# A nanobody against the UPF0235 protein GX563_11115

The target was GX563_11115, a UPF0235 family protein from Candidatus Bathyarchaeota, and the sequence used may represent a single domain of it. The binding site lay mainly on beta strands and their adjoining loops.

Target sequence: MSIKETNSGVILSIFVKPNSAKFRIELDGDELVVYATEEPERGKVNKEIIKELTKLFHAPVDLVSGSTSKEKKLFIQGVGVQEVQRLLQK

Starting nanobody (VHH): DVQLVESGGGLVQPGGSLRLSCAASESISGLDYLAWYRQGPGEQRELVAVIFSDGTTNYADSVKGRFTISRDNAKNMVYLLMSNLRPEDTAVYYCNRGATAPWGQGTQVTVSS

Residues are numbered sequentially along each chain, without an antibody numbering scheme. The target's Ile11, Val64 and Phe75 formed a hydrophobic patch, bordered by the acidic Asp62 and the polar stretch of Thr6, Asn7 and Ser8. The starting nanobody covered the patch with Tyr33, Leu47, Val50, Phe52 and Asn58. Its Tyr33 and Tyr37 hydrogen-bonded to Asp62, and its Asp32 engaged the polar stretch.

All structures were computed, and every statement about binding is a prediction from a modeled interface, not a measurement. Each variant was made from, and compared with, the current lead, meaning the best design up to that point.

## Ala99 to Pro

Mutating Ala99 to Pro in CDR3 was predicted to enhance affinity greatly. Alanine had only grazed the target's Asp62, whereas the proline ring rested against both Pro60 and Asp62. Nearby, the backbone of binder Arg97 gained a hydrogen bond to target Gln77. Proline adds nonpolar surface and restricts the backbone, so it may have both filled a gap and steadied the loop. This variant became the current lead.

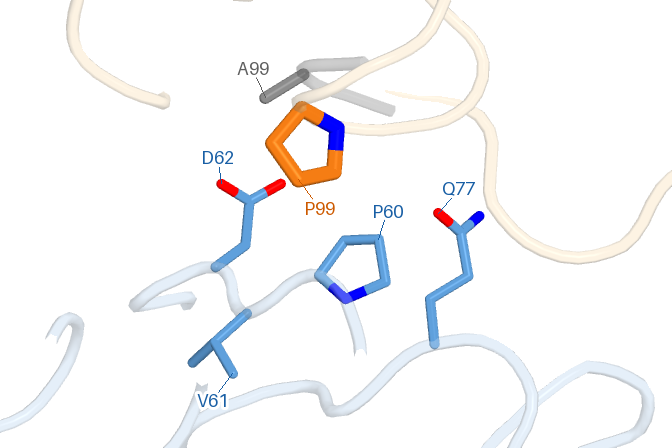
Ala99 to Pro, with the old side chain in gray, the new one in orange, and target Pro60, Val61, Asp62 and Gln77 in blue. Throughout, dashed lines are the polar contacts of just the one model drawn; the text goes by what most predictions agree on, which may be fewer bonds.

## Val50 to Ile, Thr56 to Ala and Asn58 to His

With Val50 to Ile, Thr56 to Ala and Asn58 to His, all in CDR2, the nanobody was predicted to bind far worse. In the lead, Val50 and Asn58 had both leaned on target Val64, while Thr56 lightly touched Lys4. The variant could not be placed on the target with confidence. Two larger side chains may have crowded Val64, but no mutation could be blamed individually, and none was kept.

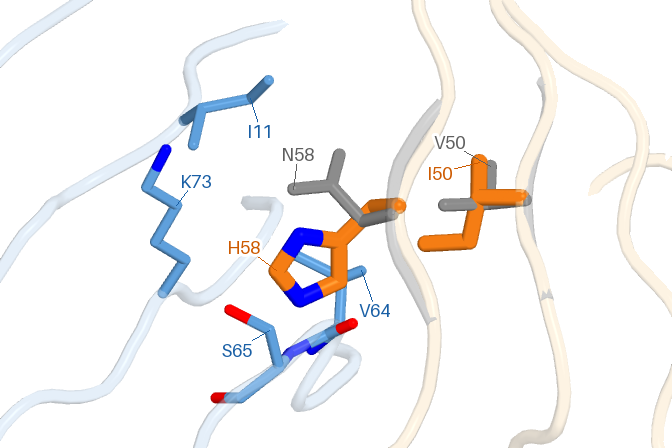
Asn58 to His and Val50 to Ile, overlaid on the lead's pose near target Ile11, Val64 and Ser65.

## Phe52 to Trp

On its own, Phe52 to Trp was expected to reduce affinity sharply. The CDR2 phenylalanine had sat against the target's Thr6, Ile11 and Phe75, and no reliable complex emerged with tryptophan. An indole is chemically suited to such a surface, so the difficulty was perhaps a lack of room among the surrounding side chains. The lead was unchanged.

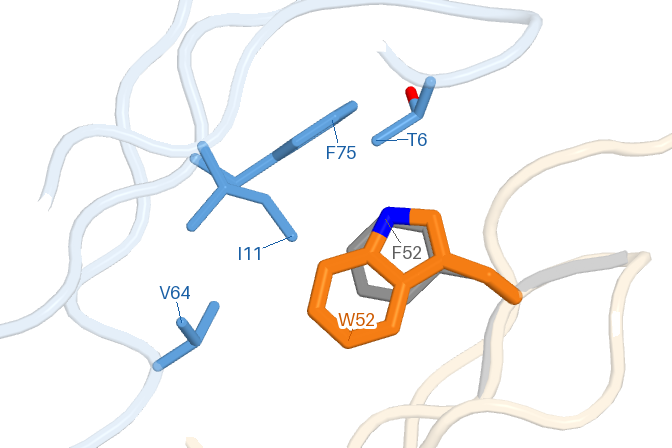
Phe52 to Trp, overlaid on the lead's pose beside target Thr6, Ile11, Val64 and Phe75.

## Tyr33 to Phe

The variant carrying Tyr33 to Phe in CDR1 was predicted to bind far worse and was set aside. Tyrosine had lain against target Asp62, Val64 and Phe75 while hydrogen-bonding to Asp62. Phenylalanine keeps the ring but lacks the hydroxyl. Loss of that bond was a plausible cause, although the variant's placement was too uncertain to show it.

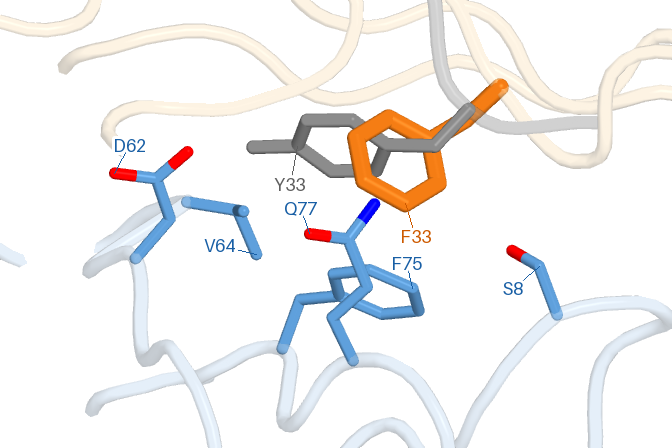
Tyr33 to Phe, superimposed on the lead's pose near target Asp62, Val64 and Phe75.

## Tyr33 to Phe, Val50 to Ala and Phe52 to Trp

Together, Tyr33 to Phe, Val50 to Ala and Phe52 to Trp were expected to enhance affinity, and all three passed into the current lead. Trp52 kept the contacts with target Thr6, Ile11 and Phe75 and also reached Val64, from which the smaller Ala50 had largely withdrawn. Phe33 preserved the ring's packing without the hydrogen bond to Asp62.

Each aromatic mutation had fared badly alone, so its effect depended on its neighbors. A reasonable inference is that trimming position 50 made room for the indole, which then took over the contact with Val64. Ala50 was not tested by itself, however.

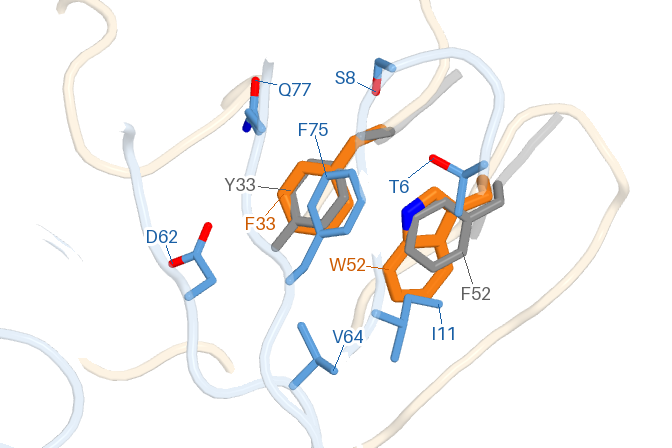
Tyr33 to Phe and Phe52 to Trp, with target Thr6, Ile11, Asp62, Val64 and Phe75.

## Asp32 to Arg, Phe33 to Tyr and Pro99 to Ala

A large loss of affinity was predicted for Asp32 to Arg, Phe33 to Tyr and Pro99 to Ala, so the lead stood. Asp32 in CDR1 had hydrogen-bonded to target Thr6 and Ser8 and to the backbone of Asn7 and Ser8. The variant had no dependable binding mode. A long, positive arginine would be unlikely to reproduce that network, and alanine also undid the earlier proline mutation.

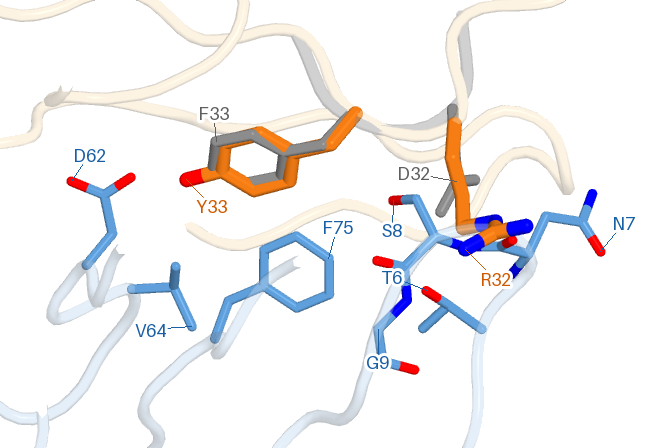
Asp32 to Arg and Phe33 to Tyr, overlaid on the lead's pose near target Thr6, Asn7, Ser8 and Asp62.

## Asp32 to Glu, Ser53 to Val and Pro99 to Phe

The combination of Asp32 to Glu, Ser53 to Val and Pro99 to Phe was predicted to bind far worse and was dropped. Its contacts could not be established, but each mutation carried a possible cost. Glutamate holds its charge farther from the backbone, valine lacks a hydroxyl to replace the serine's bond to target Asn7, and phenylalanine is much bulkier than the proline that had fitted against Pro60 and Asp62.

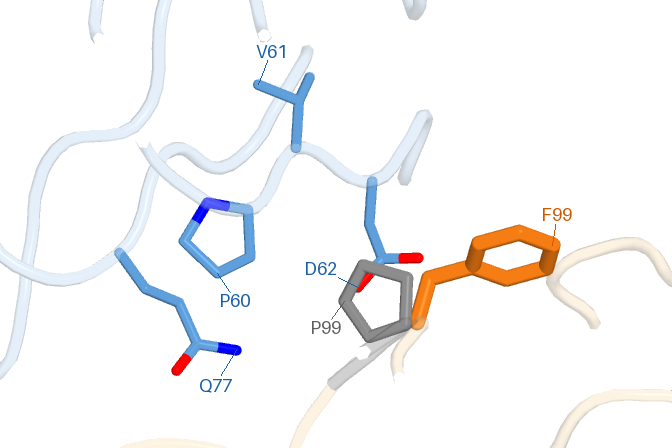
Pro99 to Phe, laid onto the lead's pose beside target Pro60, Val61, Asp62 and Gln77.

## Phe33 to Tyr, Asn58 to Thr and Arg97 to Asn

After Phe33 to Tyr, Asn58 to Thr and Arg97 to Asn, the nanobody was predicted to bind better, and it became the current lead. Tyr33 recovered the hydrogen bond to target Asp62 while keeping its packing. Thr58 gave up the asparagine's contacts with Ser65, stayed against Val64 and bonded to that residue's backbone. Asn97 held Gln77 through its own backbone, just as arginine had. The new hydroxyl groups probably suited the polar edge of the patch, though this variant alone could not divide the credit.

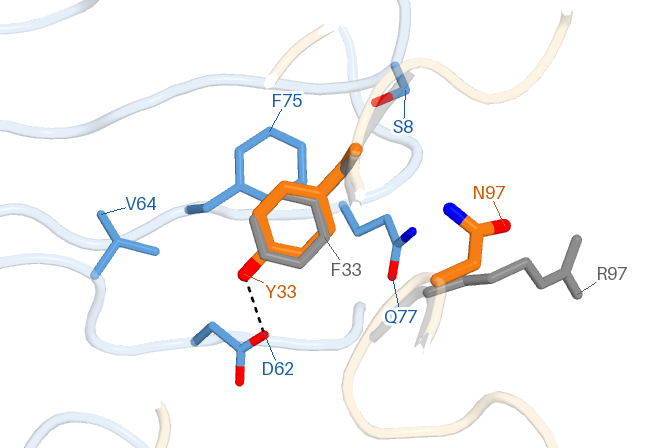
Phe33 to Tyr and Arg97 to Asn, with target Asp62, Val64, Phe75 and Gln77.

## Gly98 to Pro

Gly98 to Pro in CDR3 was expected to reduce affinity greatly. Glycine had only brushed target Asp62 and Gln77, and proline still brushed Asp62. The main losses fell on its neighbors: Asn97 lost its bond to Gln77, Pro99 its packing against Asp62, and Thr100 its contact with Pro60. Glycine, which was retained, probably allowed a loop shape that proline could not adopt.

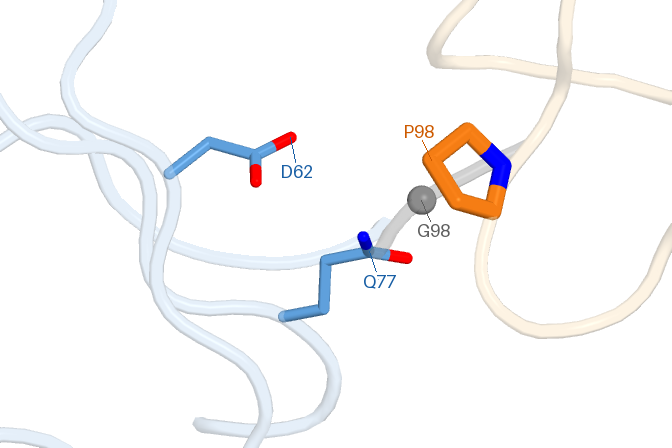
Gly98 to Pro beside target Asp62 and Gln77.

## Asp32 to Asn

Changing Asp32 to Asn gave a variant predicted to bind far worse. The nanobody settled into a different pose, where Asn32 bonded to the backbone of target Glu5 and, through its own backbone, to Asn7. Asparagine is nearly the size of aspartate, but it is neutral and replaces an accepting oxygen with a donor group. The original network therefore seemed to depend on the carboxylate, and Asp32 stayed.

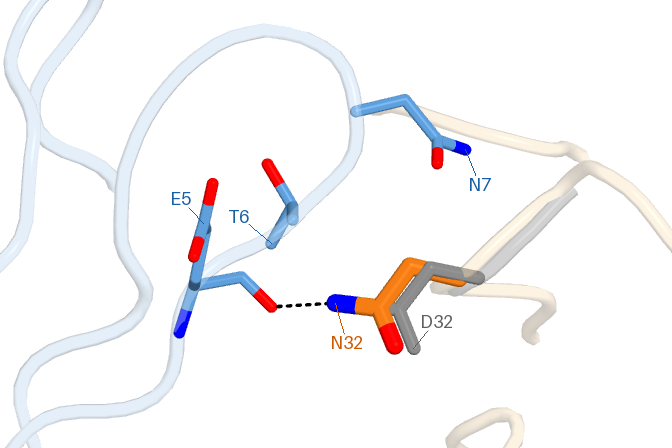
Asp32 to Asn near target Glu5, Thr6 and Asn7, with the old binder laid onto the new pose.

## Tyr33 to Arg, Thr56 to Tyr and Gly98 to Ala

Much weaker binding was predicted for Tyr33 to Arg, Thr56 to Tyr and Gly98 to Ala, and none was adopted. The mutations removed the aromatic ring from target Val64 and Phe75, replaced a threonine now bonded to Lys4, and added a methyl group to CDR3. Any of these could have mattered, and no trustworthy complex was available to distinguish them.

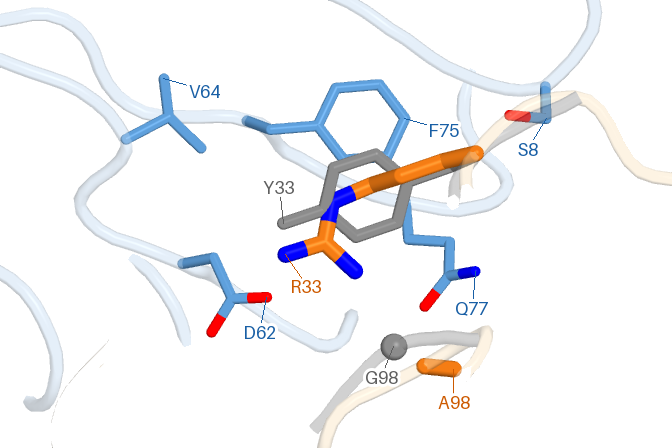
Tyr33 to Arg and Gly98 to Ala, overlaid on the lead's pose near target Asp62, Val64, Phe75 and Gln77.

## Asp32 to Gly, Trp52 to Tyr and Thr100 to Ser

Asp32 to Gly, Trp52 to Tyr and Thr100 to Ser were jointly expected to reduce affinity steeply, leaving the lead in place. Each shrank a contacting residue: the carboxylate at the target's polar stretch, the indole on its hydrophobic patch and the threonine against Pro60. The variant's position was uncertain, but lost bonds and reduced packing were likely contributors.

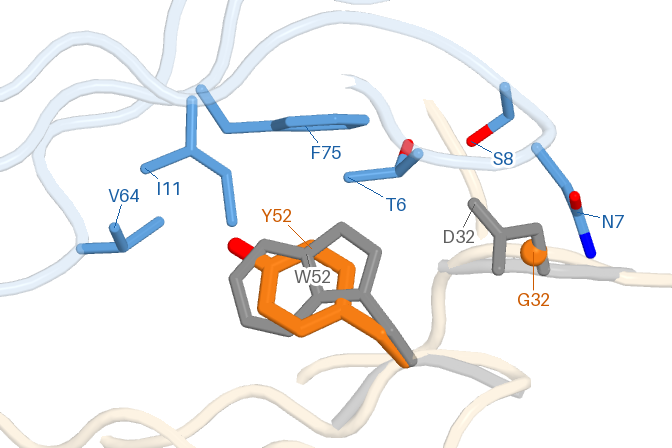
Trp52 to Tyr and Asp32 to Gly, superimposed on the lead's pose near target Thr6, Asn7, Ser8, Ile11 and Phe75.

## Tyr33 to Phe alongside Ala50 and Trp52

Tested alone in the current lead, Tyr33 to Phe was expected to reduce affinity. The ring still met target Asp62, Val64 and Phe75, but its hydrogen bond to Asp62 disappeared. Elsewhere, binder Asp61 lost a bond to the backbone of Ser67, while binder Gln44 gained a contact with Lys47. Tyrosine was kept. The comparison suggested that its hydroxyl was useful, and that the earlier lead containing Phe33 had advanced despite that mutation.

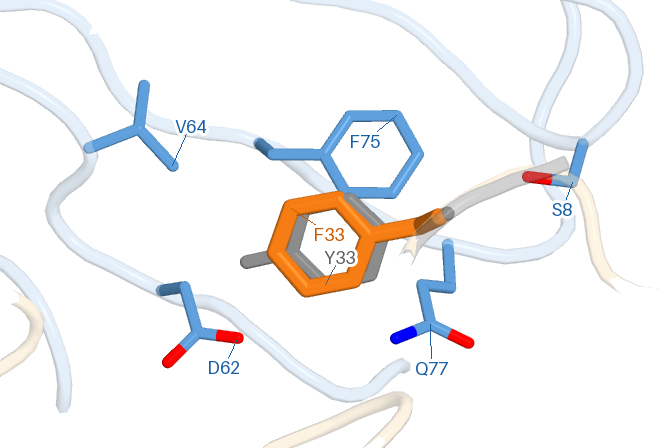
Tyr33 to Phe with target Ser8, Asp62, Val64, Phe75 and Gln77.

## Asp32 to Trp, Thr56 to Val and Tyr59 to Arg

A variant with Asp32 to Trp, Thr56 to Val and Tyr59 to Arg was predicted to bind far worse and was discarded. No convincing arrangement on the target was found. Tyr59 had only skimmed target Val64 and Ser65, so the likelier costs were exchanging the carboxylate for a bulky indole and removing the hydroxyl near Lys4.

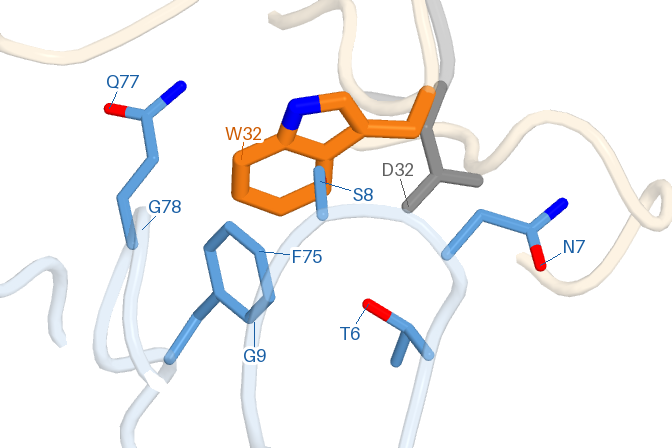
Asp32 to Trp, laid onto the lead's pose near target Thr6, Asn7, Ser8 and Phe75.

## Asp32 to Pro, Gly98 to Ala and Pro99 to Asp

Predicted affinity fell sharply with Asp32 to Pro, Gly98 to Ala and Pro99 to Asp, and the lead was retained. The new contacts could not be assigned reliably. Proline's side chain cannot hydrogen-bond to the target's polar stretch, and an aspartate at position 99 might be repelled by target Asp62.

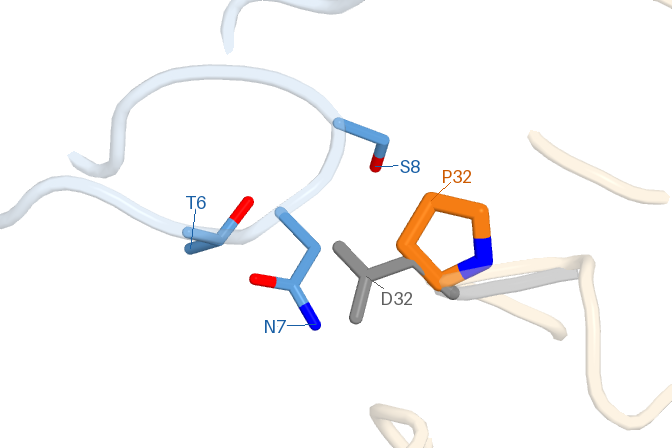
Asp32 to Pro, overlaid on the lead's pose beside target Thr6, Asn7 and Ser8.

## Trp52 to His

With Trp52 to His, the nanobody was predicted to bind far worse, so tryptophan stayed. The indole had spanned target Thr6, Ile11, Val64 and Phe75, whereas histidine yielded no well-defined complex. Its smaller, more polar ring was probably a poor cover for this largely nonpolar surface.

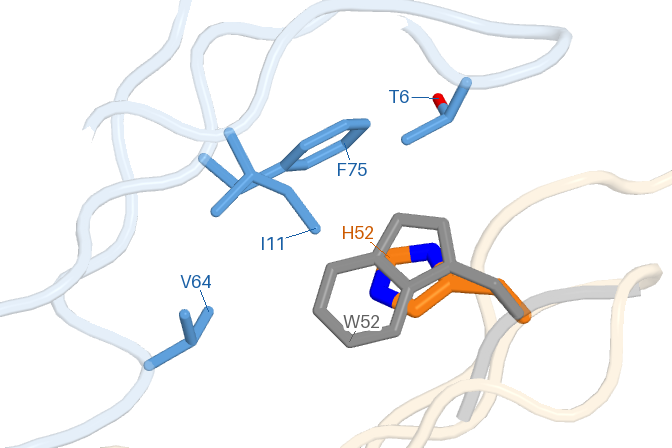
Trp52 to His, superimposed on the lead's pose with target Thr6, Ile11, Val64 and Phe75.

## The resulting design

The best design overall carried Val50 to Ala, Phe52 to Trp, Asn58 to Thr, Arg97 to Asn and Ala99 to Pro. It was predicted to bind far better than the starting nanobody, and its interface was modeled with confidence.

Final sequence: DVQLVESGGGLVQPGGSLRLSCAASESISGLDYLAWYRQGPGEQRELVAAIWSDGTTTYADSVKGRFTISRDNAKNMVYLLMSNLRPEDTAVYYCNNGPTAPWGQGTQVTVSS

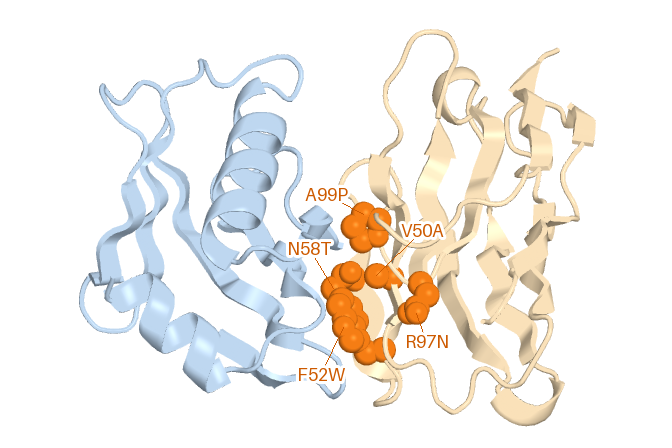
The final complex, with the target in pale blue, the binder in pale orange and the side chains that differ from the start as orange spheres.

## What this target wants from a binder

The predictions favored a short carboxylate, Asp32, at the target's polar stretch, and a hydroxyl-bearing ring, Tyr33, where the hydrophobic patch met Asp62. Over the patch they favored a large aromatic paired with a small neighbor, Trp52 with Ala50. In CDR3 they preferred a flexible Gly98 followed by Pro99 against target Pro60 and Asp62.

Around this core, binder Tyr37, Ser53, Thr56, Thr58, Asp61 and the backbone of residue 97 supplied hydrogen bonds, while Leu47 and Thr100 added packing. None of these was varied alone, so their requirements were less certain.

The predictions argued against replacing Asp32, even with asparagine, removing the Tyr33 hydroxyl, or placing proline at position 98. At position 52 they disfavored histidine, and also tryptophan introduced without any change to its neighbors.